Interviewer: Which surface of the target does the binder cover?

Designer: The target is an ImmA/IrrE family metallo-endopeptidase from Bacteroidales. The binder, a 94-residue minibinder, pairs its first strand with an exposed target strand and reaches the helices and loops on either side. Nothing here is measured: every structure and outcome comes from computational prediction.

Interviewer: The target sequence is: MIRQELNITVKGKKWHVTAFYPVTRYHVNEIMHTLRDLGCDGYSLKRAYMNLSTGQVNNGLTFSNFFSRESVVVFAMSTSPEQYFNLIVHELHHLSVHVAVANGLDLEGEETCYINGDIAQMMFPTIKRLICDCHDKDIDVKLEKHAT

The starting binder is: MALPPFIQLLSFSDGHIFVIPVPRADGDFDLEEILENVDGVLGVEVEEVEDDDGDYDRITVEVDPDAMSAAEFIEVIRAFVELAQRHRRRRRRR

Computed backbone of the complex, before any changes:
């Protein structure tokens, strides 16, 4: 399991995101501790536990605390690279909606679209490693990133 | 300042769970009953919270994303929280 932390800027303020991928039943306790630390409790915490404890592939969740401006996004395991990419896009949509709502943005507006794209761009080096066996060739790809 | 309209949001494939801080209403105004009758609401739970700055209710609402878009539901909740704030009684002081 990879734990990645990133920050975005929305309306001049930081929003912090913790991403966990891929997640299995063996990781549920760490994720539940993280959710509790962010203030997830009661019914929400029970529903999160039920979701994560199934061990279901292609599963995920997104949790946000609007006061602390923090989110957790969880991506389970998937059965194929294509399905994993689908899961990532799905959960990032939830995350962009959370951030947009917290900041009073139009859900159909361009700023919300850029939030989604910016998070995806920050996550892409890790997503690429998880989806593709060409990780051992990342040194060669490094030489290409400034060509555009 | 009044309580914020949302504290937390949890999203997964078959649901959204909103946690909403609501001023405790007096008399016949029952936000829980109103929310339970909104199309797309799967469940409502109320937890009474005692805070140093005053008591309020934490309302947890689960919504079916297929019945109402997230945007539509968010606006419904904001409207109901505003109504609750207008109907709140001046709180008894300690």
């Amino acid at each position: 399991m990879i734990r990645q932390e990133l920050n975005i800027t929305v309306k001049g303020k930081k929003w912090h995101v913790t991403a966990f991928y891929p997640v299995t039943r063996y990781h549920v306790n760490e994720i539940m501790h993280t959710l509790r630390d962010l203030g997830c409790d009661g019914y929400s915490l029970k529903r999160a536990y039920m979701n994560l404890s199934t061990g279901q592939v292609n599963n995920g969740l997104t949790f946000s605390n609007f006061f602390s401006r923090e989110s957790v996004v969880v991506f389970a395991m998937s059965t194929s690279p294509e399905q994993y990419f689908n899961l990532i896009v799905h959960e990032l949509h939830h995350l962009s909606v959370h951030v947009a709502v917290a900041n009073g943005l139009d859900l159909e507006g361009e700023e919300t679209c850029y939030i989604n794209g910016d998070i995806a761009q920050m996550m892409f080096p890790t997503i690429k490693r998880l989806i593709c066996d060409c990780h051992d060739k990342d040194i060669d790809v490094k030489l290409e990133k400034h060509a555009t | 300042m009044a309580l914020p309209p949302f504290i937390q949001l949890l999203s997964f494939s078959d649901g959204h769970i909103f946690v909403i801080p609501v001023p405790r209403a007096d008399g016949d105004f029952d936000l829980e009953e109103i929310l339970e009758n909104v199309d797309g609401v799967l469940g409502v739970e109320v937890e009474e919270v005692e805070d140093d700055d005053g008591d309020y209710d934490r309302i947890t609402v689960e919504v079916d994303p297929d019945a109402m878009s997230a945007a539509e539901f968010i606006e419904v909740i904001r409207a109901f929280v505003e109504l609750a704030q207008r109907h709140r009684r001046r709180r008894r002081r300690r």

Each step alters the working design, the best so far. What's the predicted binding outcome of leucine 10 to arginine with phenylalanine 12 to histidine?

Designer: A large reduction. In the binder's first strand, Leu10 lies against the target's Ser44, Leu61 and Phe63, and Phe12 against its Arg47 and Leu61. The variant has no reliable placement, perhaps because this largely nonpolar patch accommodates a charge poorly.

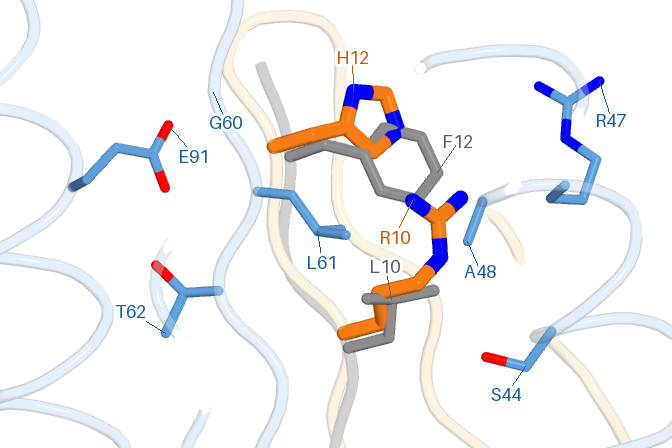
Leucine 10 to arginine and phenylalanine 12 to histidine, old side chains gray and new orange, with target residues including Ser44, Arg47 and Leu61 in blue. Here and below, any dashes link polar atoms that lie close in one sampled model; the discussion ignores those that don't recur across predictions.

Interviewer: With arginine 58 to leucine and glutamate 62 to lysine, is predicted binding tightened or loosened?

Designer: Loosened, by the look of it. These fourth-strand residues lose their salt bridges, Arg58 with the target's Asp41 and Glu62 with its Arg47. Lys62 also brings positive charge near Arg47, which probably adds repulsion.

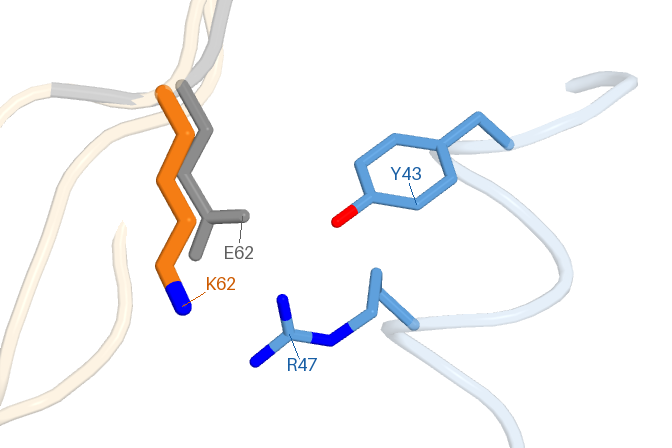
Glutamate 62 to lysine, beside target Tyr43 and Arg47.

Interviewer: True or false: leucine 10 to lysine with phenylalanine 12 to tyrosine would favor binding.

Designer: False; it is predicted to disfavor binding heavily. Again, no dependable arrangement replaces the contacts around the target's Leu61. Both large losses put a positive charge at binder position 10, but both also make position 12 more polar, so the blame is unresolved.

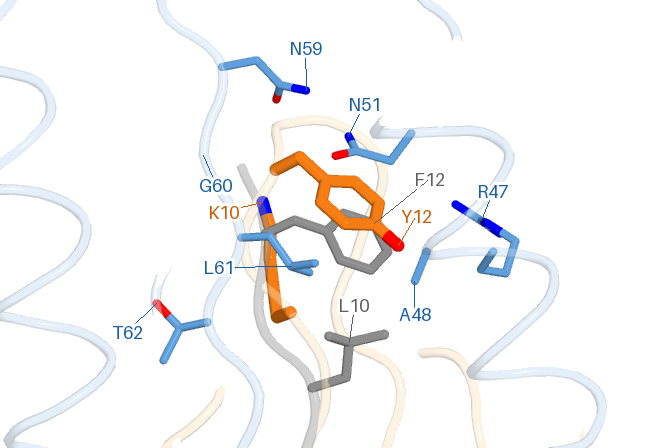
Leucine 10 to lysine and phenylalanine 12 to tyrosine, near target Arg47, Ala48 and Leu61.

Interviewer: Would glutamine 8 to leucine with glutamate 62 to methionine be expected to raise or lower binding?

Designer: Lower it, most likely. Leu8, in the first strand, touches the target's Phe63 and Asn65 but cannot make glutamine's hydrogen bond to the Gly39 backbone. Met62 only grazes the target's Tyr43 and Arg47, giving up a hydrogen bond and a salt bridge. Either polar loss could matter.

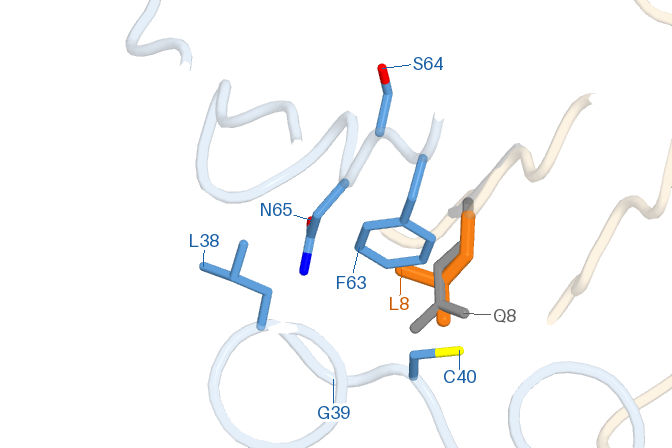
Glutamine 8 to leucine, near target Gly39, Phe63 and Asn65.

Interviewer: What is predicted for leucine 10 to methionine with phenylalanine 12 to isoleucine?

Designer: No meaningful shift. Met10 trades the target's Leu61 for Ala48 while keeping Ser44 and Phe63. Ile12 retains the target's Arg47 and Leu61 and adds Asn51. Other hydrophobic shapes apparently fit here.

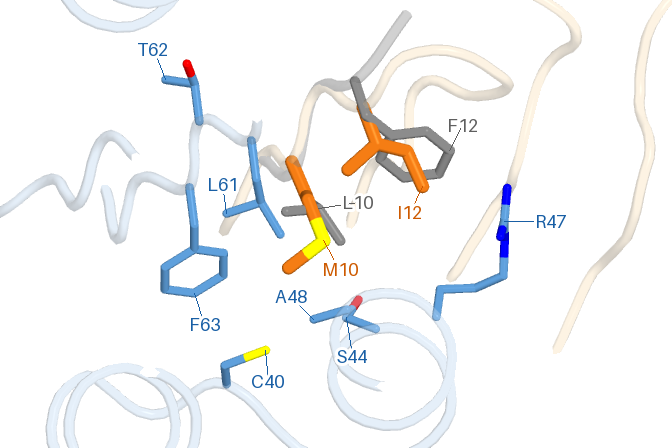
Leucine 10 to methionine and phenylalanine 12 to isoleucine, by target Ser44, Arg47, Leu61 and Phe63.

Interviewer: Does leucine 10 to isoleucine with aspartate 14 to leucine tighten or loosen the modelled binding?

Designer: Seemingly neither. Ile10 keeps leucine's target partners. The binder's loop residue Asp14 only brushes the target's Arg47 in this design, so little seems lost when Leu14 finds no lasting partner.

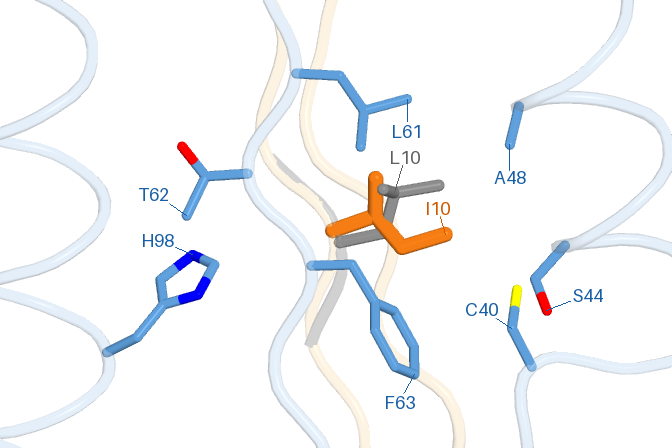
Leucine 10 to isoleucine, among target Ser44, Leu61 and Phe63.

Interviewer: True or false: leucine 10 to tyrosine with glutamate 62 to phenylalanine would help binding.

Designer: False; predicted binding is essentially unaffected. Tyr10 sits against the target's Cys40 and Phe63 and hydrogen-bonds to Ser44. Phe62 rests on the target's Arg47, without the salt bridge or the bond to Tyr43. The new contacts may offset those losses.

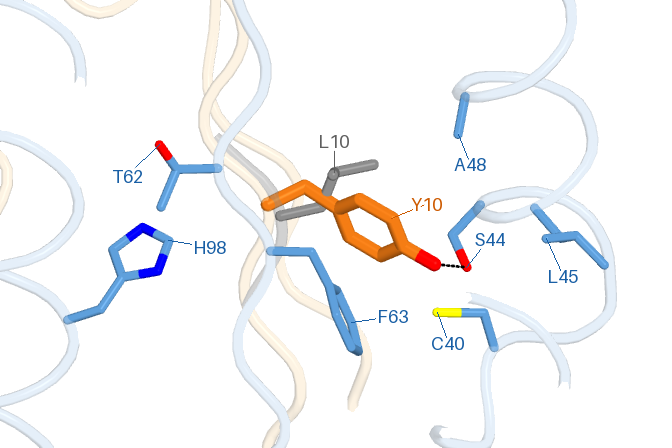
Leucine 10 to tyrosine, near target Cys40, Ser44 and Phe63.

Interviewer: Should isoleucine 17 to glutamate with arginine 58 to tyrosine raise or lower binding?

Designer: Lower it, the prediction says. Ile17, in the second strand, covers the target's Tyr43, Ser44 and Arg47. Glu17 bonds to Ser44 and pairs with Arg47 but leaves Tyr43, as does the binder's Glu62. Tyr58 loses the bridge to the target's Asp41. The gains evidently fall short.

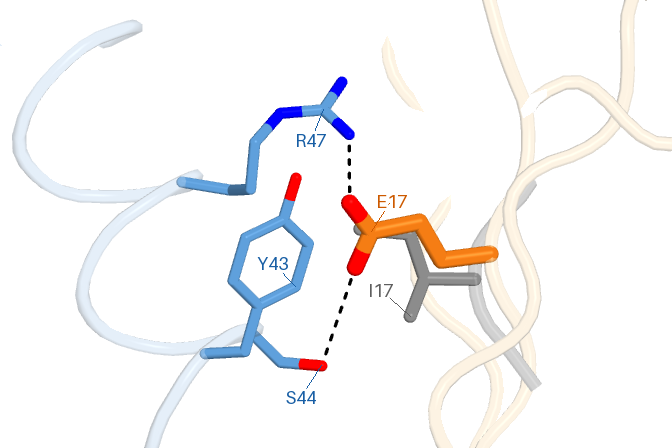
Isoleucine 17 to glutamate, by target Tyr43, Ser44 and Arg47.

Interviewer: What's the computed outcome of phenylalanine 6 to isoleucine with phenylalanine 12 to leucine?

Designer: An improvement, and both changes enter the working design. Ile6, in the loop before the first strand, keeps contact with the target's Phe66. Leu12 keeps its Arg47 and Leu61 and adds Asn51. The smaller side chains may fit better, but Ile12 reached the same residues without a gain, so contacts alone don't explain it.

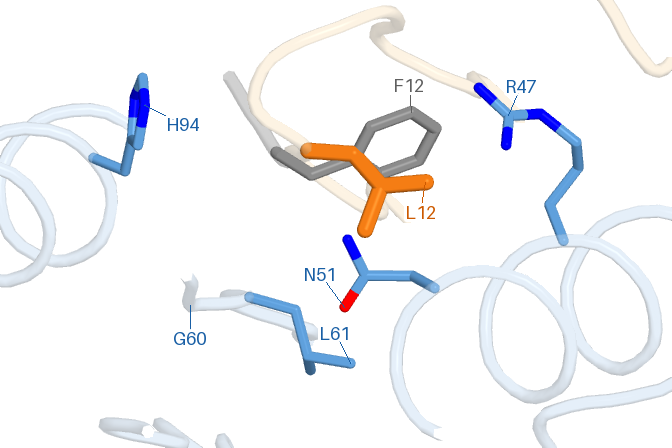
Phenylalanine 12 to leucine, near target Arg47, Asn51 and Leu61.

Interviewer: With isoleucine 6 to tryptophan and threonine 60 to aspartate, is the predicted grip tighter or looser?

Designer: Neither, it appears. Trp6 lets go of the target's Phe66. Asp60, in the fourth strand, stays against the target's Tyr43 and adds hydrogen bonds to Ser44, while the binder's Arg58 swaps its Asp41 salt bridge for a backbone hydrogen bond. These effects may cancel.

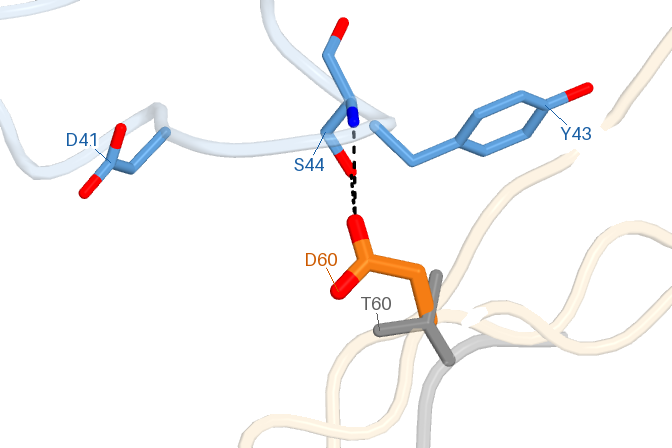
Threonine 60 to aspartate, by target Asp41, Tyr43 and Ser44.

Interviewer: True or false: serine 13 to leucine with histidine 16 to threonine would strengthen binding.

Designer: False; no real difference is predicted. Ser13, in the loop after the first strand, skims the target's Asn59, and Leu13 merely skims more of that polar neighborhood. In the second strand, Thr16 drops histidine's faint contact with the target's His94. Neither engages firmly.

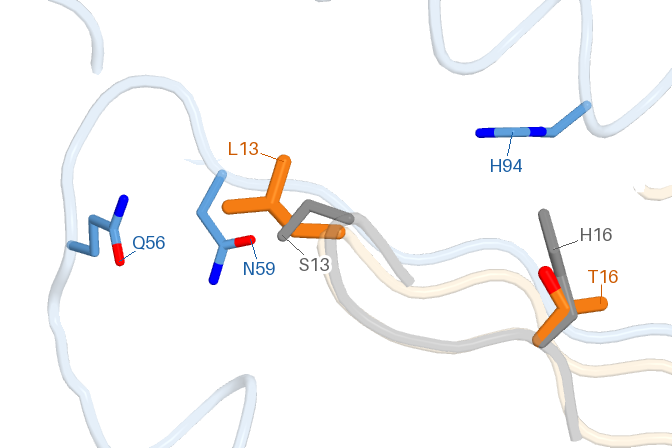
Serine 13 to leucine and histidine 16 to threonine, near target Gln56, Asn59 and His94.

Interviewer: Is isoleucine 6 to arginine with arginine 78 to asparagine expected to raise or lower binding?

Designer: Neither; it would likely leave binding unchanged. Arg6 moves from the target's Phe66 to Phe67, and the binder's Ile7 picks up Phe66, possibly compensating. Asn78, in the second helix, loses only a glancing contact with the target's Val101.

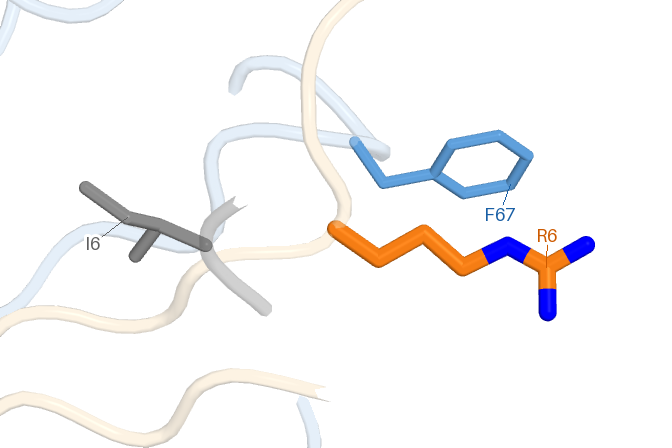
Isoleucine 6 to arginine beside target Phe67, with the old binder laid onto the new pose.

Interviewer: What's the predicted effect of aspartate 14 to serine with glutamate 62 to glutamine?

Designer: A reduction. In the current working design, both acids form salt bridges with the target's Arg47, and both bridges disappear. Gln62 preserves the hydrogen bond and contact with the target's Tyr43, which points to the lost charges as the likely cause.

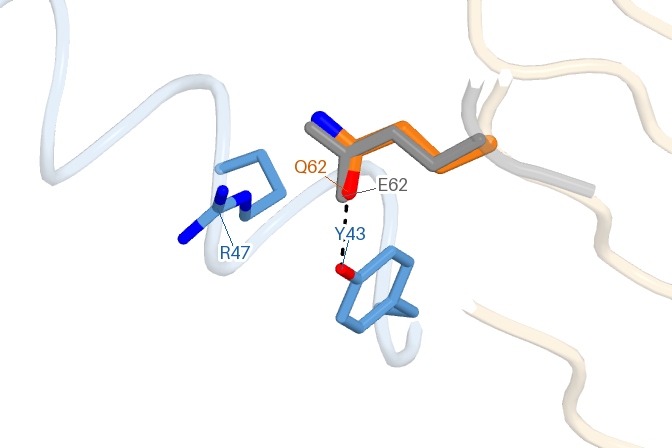
Glutamate 62 to glutamine, beside target Tyr43 and Arg47.

Interviewer: Do leucine 9 to isoleucine and glutamate 62 to leucine tighten or loosen binding in the model?

Designer: They appear to loosen it. Ile9 keeps the first strand's backbone bond to the target's Ser64 and its contacts with Phe66 and His98. Leu62 still touches the target's Tyr43 and Arg47 but bonds to neither, making it the likelier cause, though the changes aren't separated.

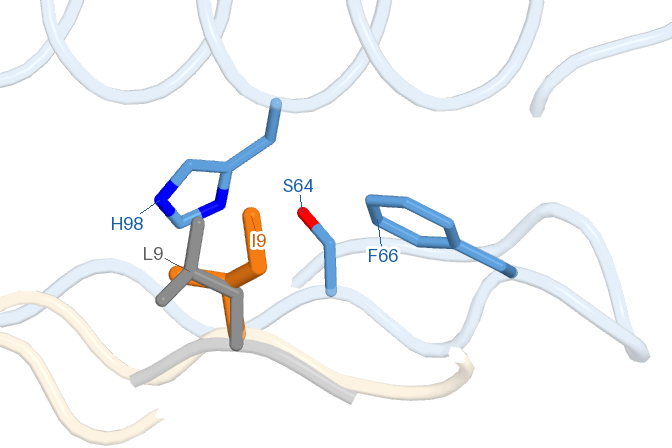
Leucine 9 to isoleucine, among target Ser64, Phe66 and His98.

Interviewer: True or false: aspartate 14 to tyrosine with glutamate 62 to threonine would favor binding.

Designer: False; weaker binding is predicted. Tyr14 leans on the target's Arg47, and the short Thr62 hardly reaches its Tyr43. Both salt bridges are gone again, and the ring seems an inadequate substitute.

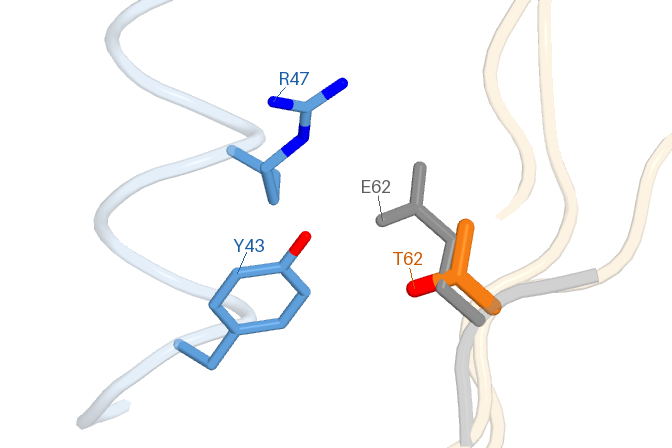
Glutamate 62 to threonine, near target Tyr43 and Arg47.

Interviewer: Would glutamate 45 to glutamine with isoleucine 74 to valine push expected binding up or down?

Designer: Probably neither. Gln45, in the third strand, makes fuller contact with the target's Tyr43, and Val74, in the second helix, still meets its Val101. These conservative changes seem to leave the fit largely intact.

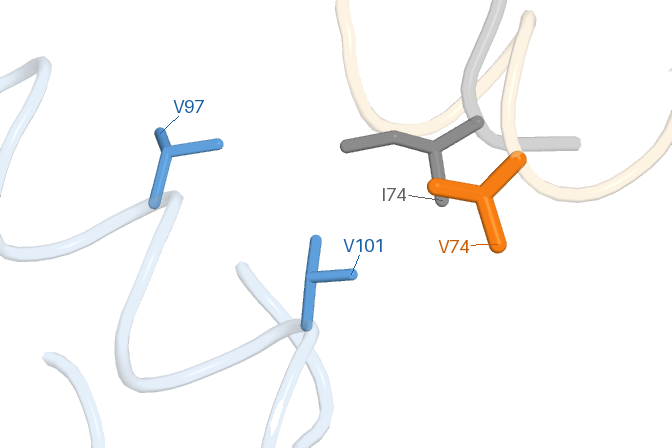
Isoleucine 74 to valine, beside target Val97 and Val101.

Interviewer: What binding outcome is predicted for serine 13 to histidine with glycine 43 to phenylalanine?

Designer: An improvement, so both join the working design. Where serine hardly engaged, His13 lies against the target's Asn59 and His90 and hydrogen-bonds to Glu91, a bond leucine couldn't offer. The binder's third-strand Gly43 had no stable contact, whereas Phe43 puts a ring against the target's Tyr43. Either or both could supply the gain.

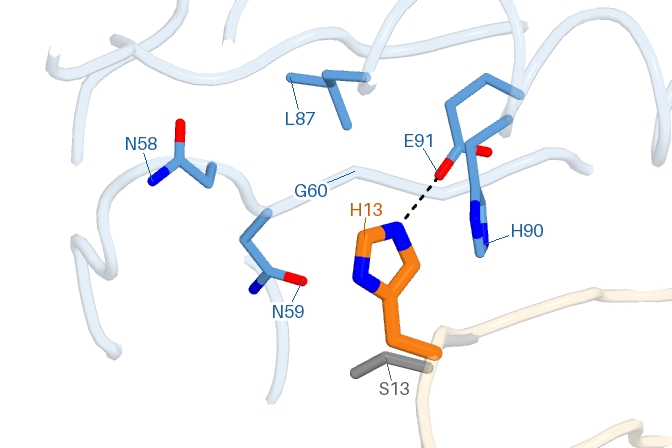
Serine 13 to histidine, among target Asn59, His90 and Glu91.

Interviewer: With isoleucine 7 to valine and glutamine 85 to arginine, is predicted binding tightened or loosened?

Designer: Seemingly neither. Val7 keeps the first strand's backbone bond to the target's Phe66 and its contact with Phe67. Position 85, in the binder's second helix, has no sustained target contact with either side chain.

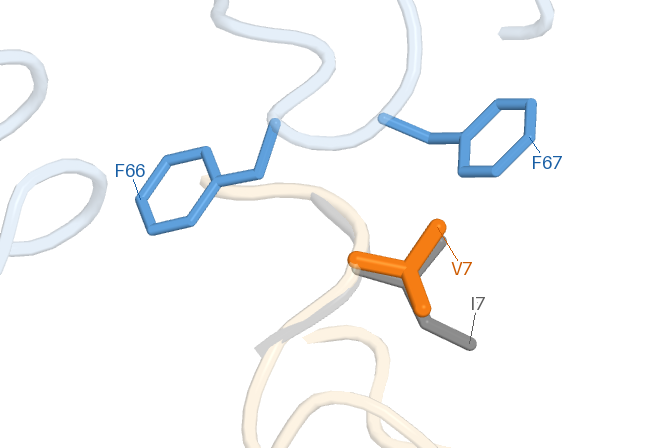
Isoleucine 7 to valine, beside target Phe66 and Phe67.

Interviewer: Which design comes out best?

Designer: The one carrying Ile6, Leu12, His13 and Phe43. It is predicted to bind better than the start, with a confidently modelled interface.

Its sequence is: MALPPIIQLLSLHDGHIFVIPVPRADGDFDLEEILENVDGVLFVEVEEVEDDDGDYDRITVEVDPDAMSAAEFIEVIRAFVELAQRHRRRRRRR

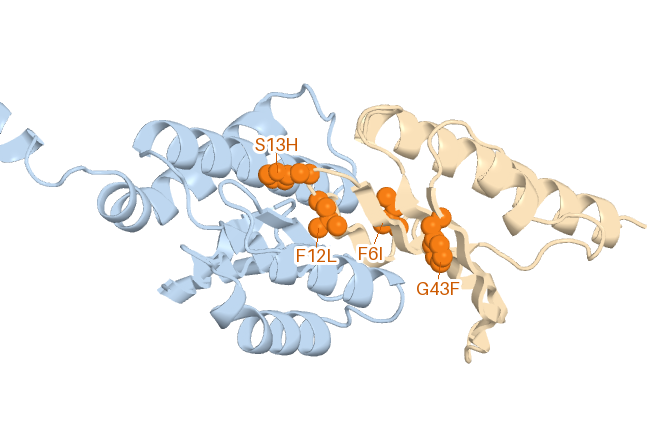
The final complex, target pale blue and binder pale orange, with side chains that differ from the start as orange spheres.

Interviewer: What does this target want from a binder?

Designer: The predictions favor a strand whose positions 7, 9 and 11 pair with the backbone of the target's Phe66, Ser64 and Thr62. They favor an uncharged, largely hydrophobic side chain at binder position 10 and a nonpolar one at 12, covering the target's Leu61 and Phe63. The best design has leucine at both, plus isoleucine at 6 against the target's Phe66.

Around that strand, they favor the binder's His13 bonding to the target's Glu91, and its Ile17 and Phe43 against the target's Tyr43. They also favor matched charges, with binder Asp14 and Glu62 facing Arg47, and binder Arg58 facing Asp41.

They argue against positive charge at binder position 10 combined with a more polar ring at 12, and against giving up those salt bridges without compensation. Every step replacing Glu62 lowers predicted binding except the one pairing Phe62 with Tyr10. Since all changes come in pairs, these preferences for individual residues remain inferences.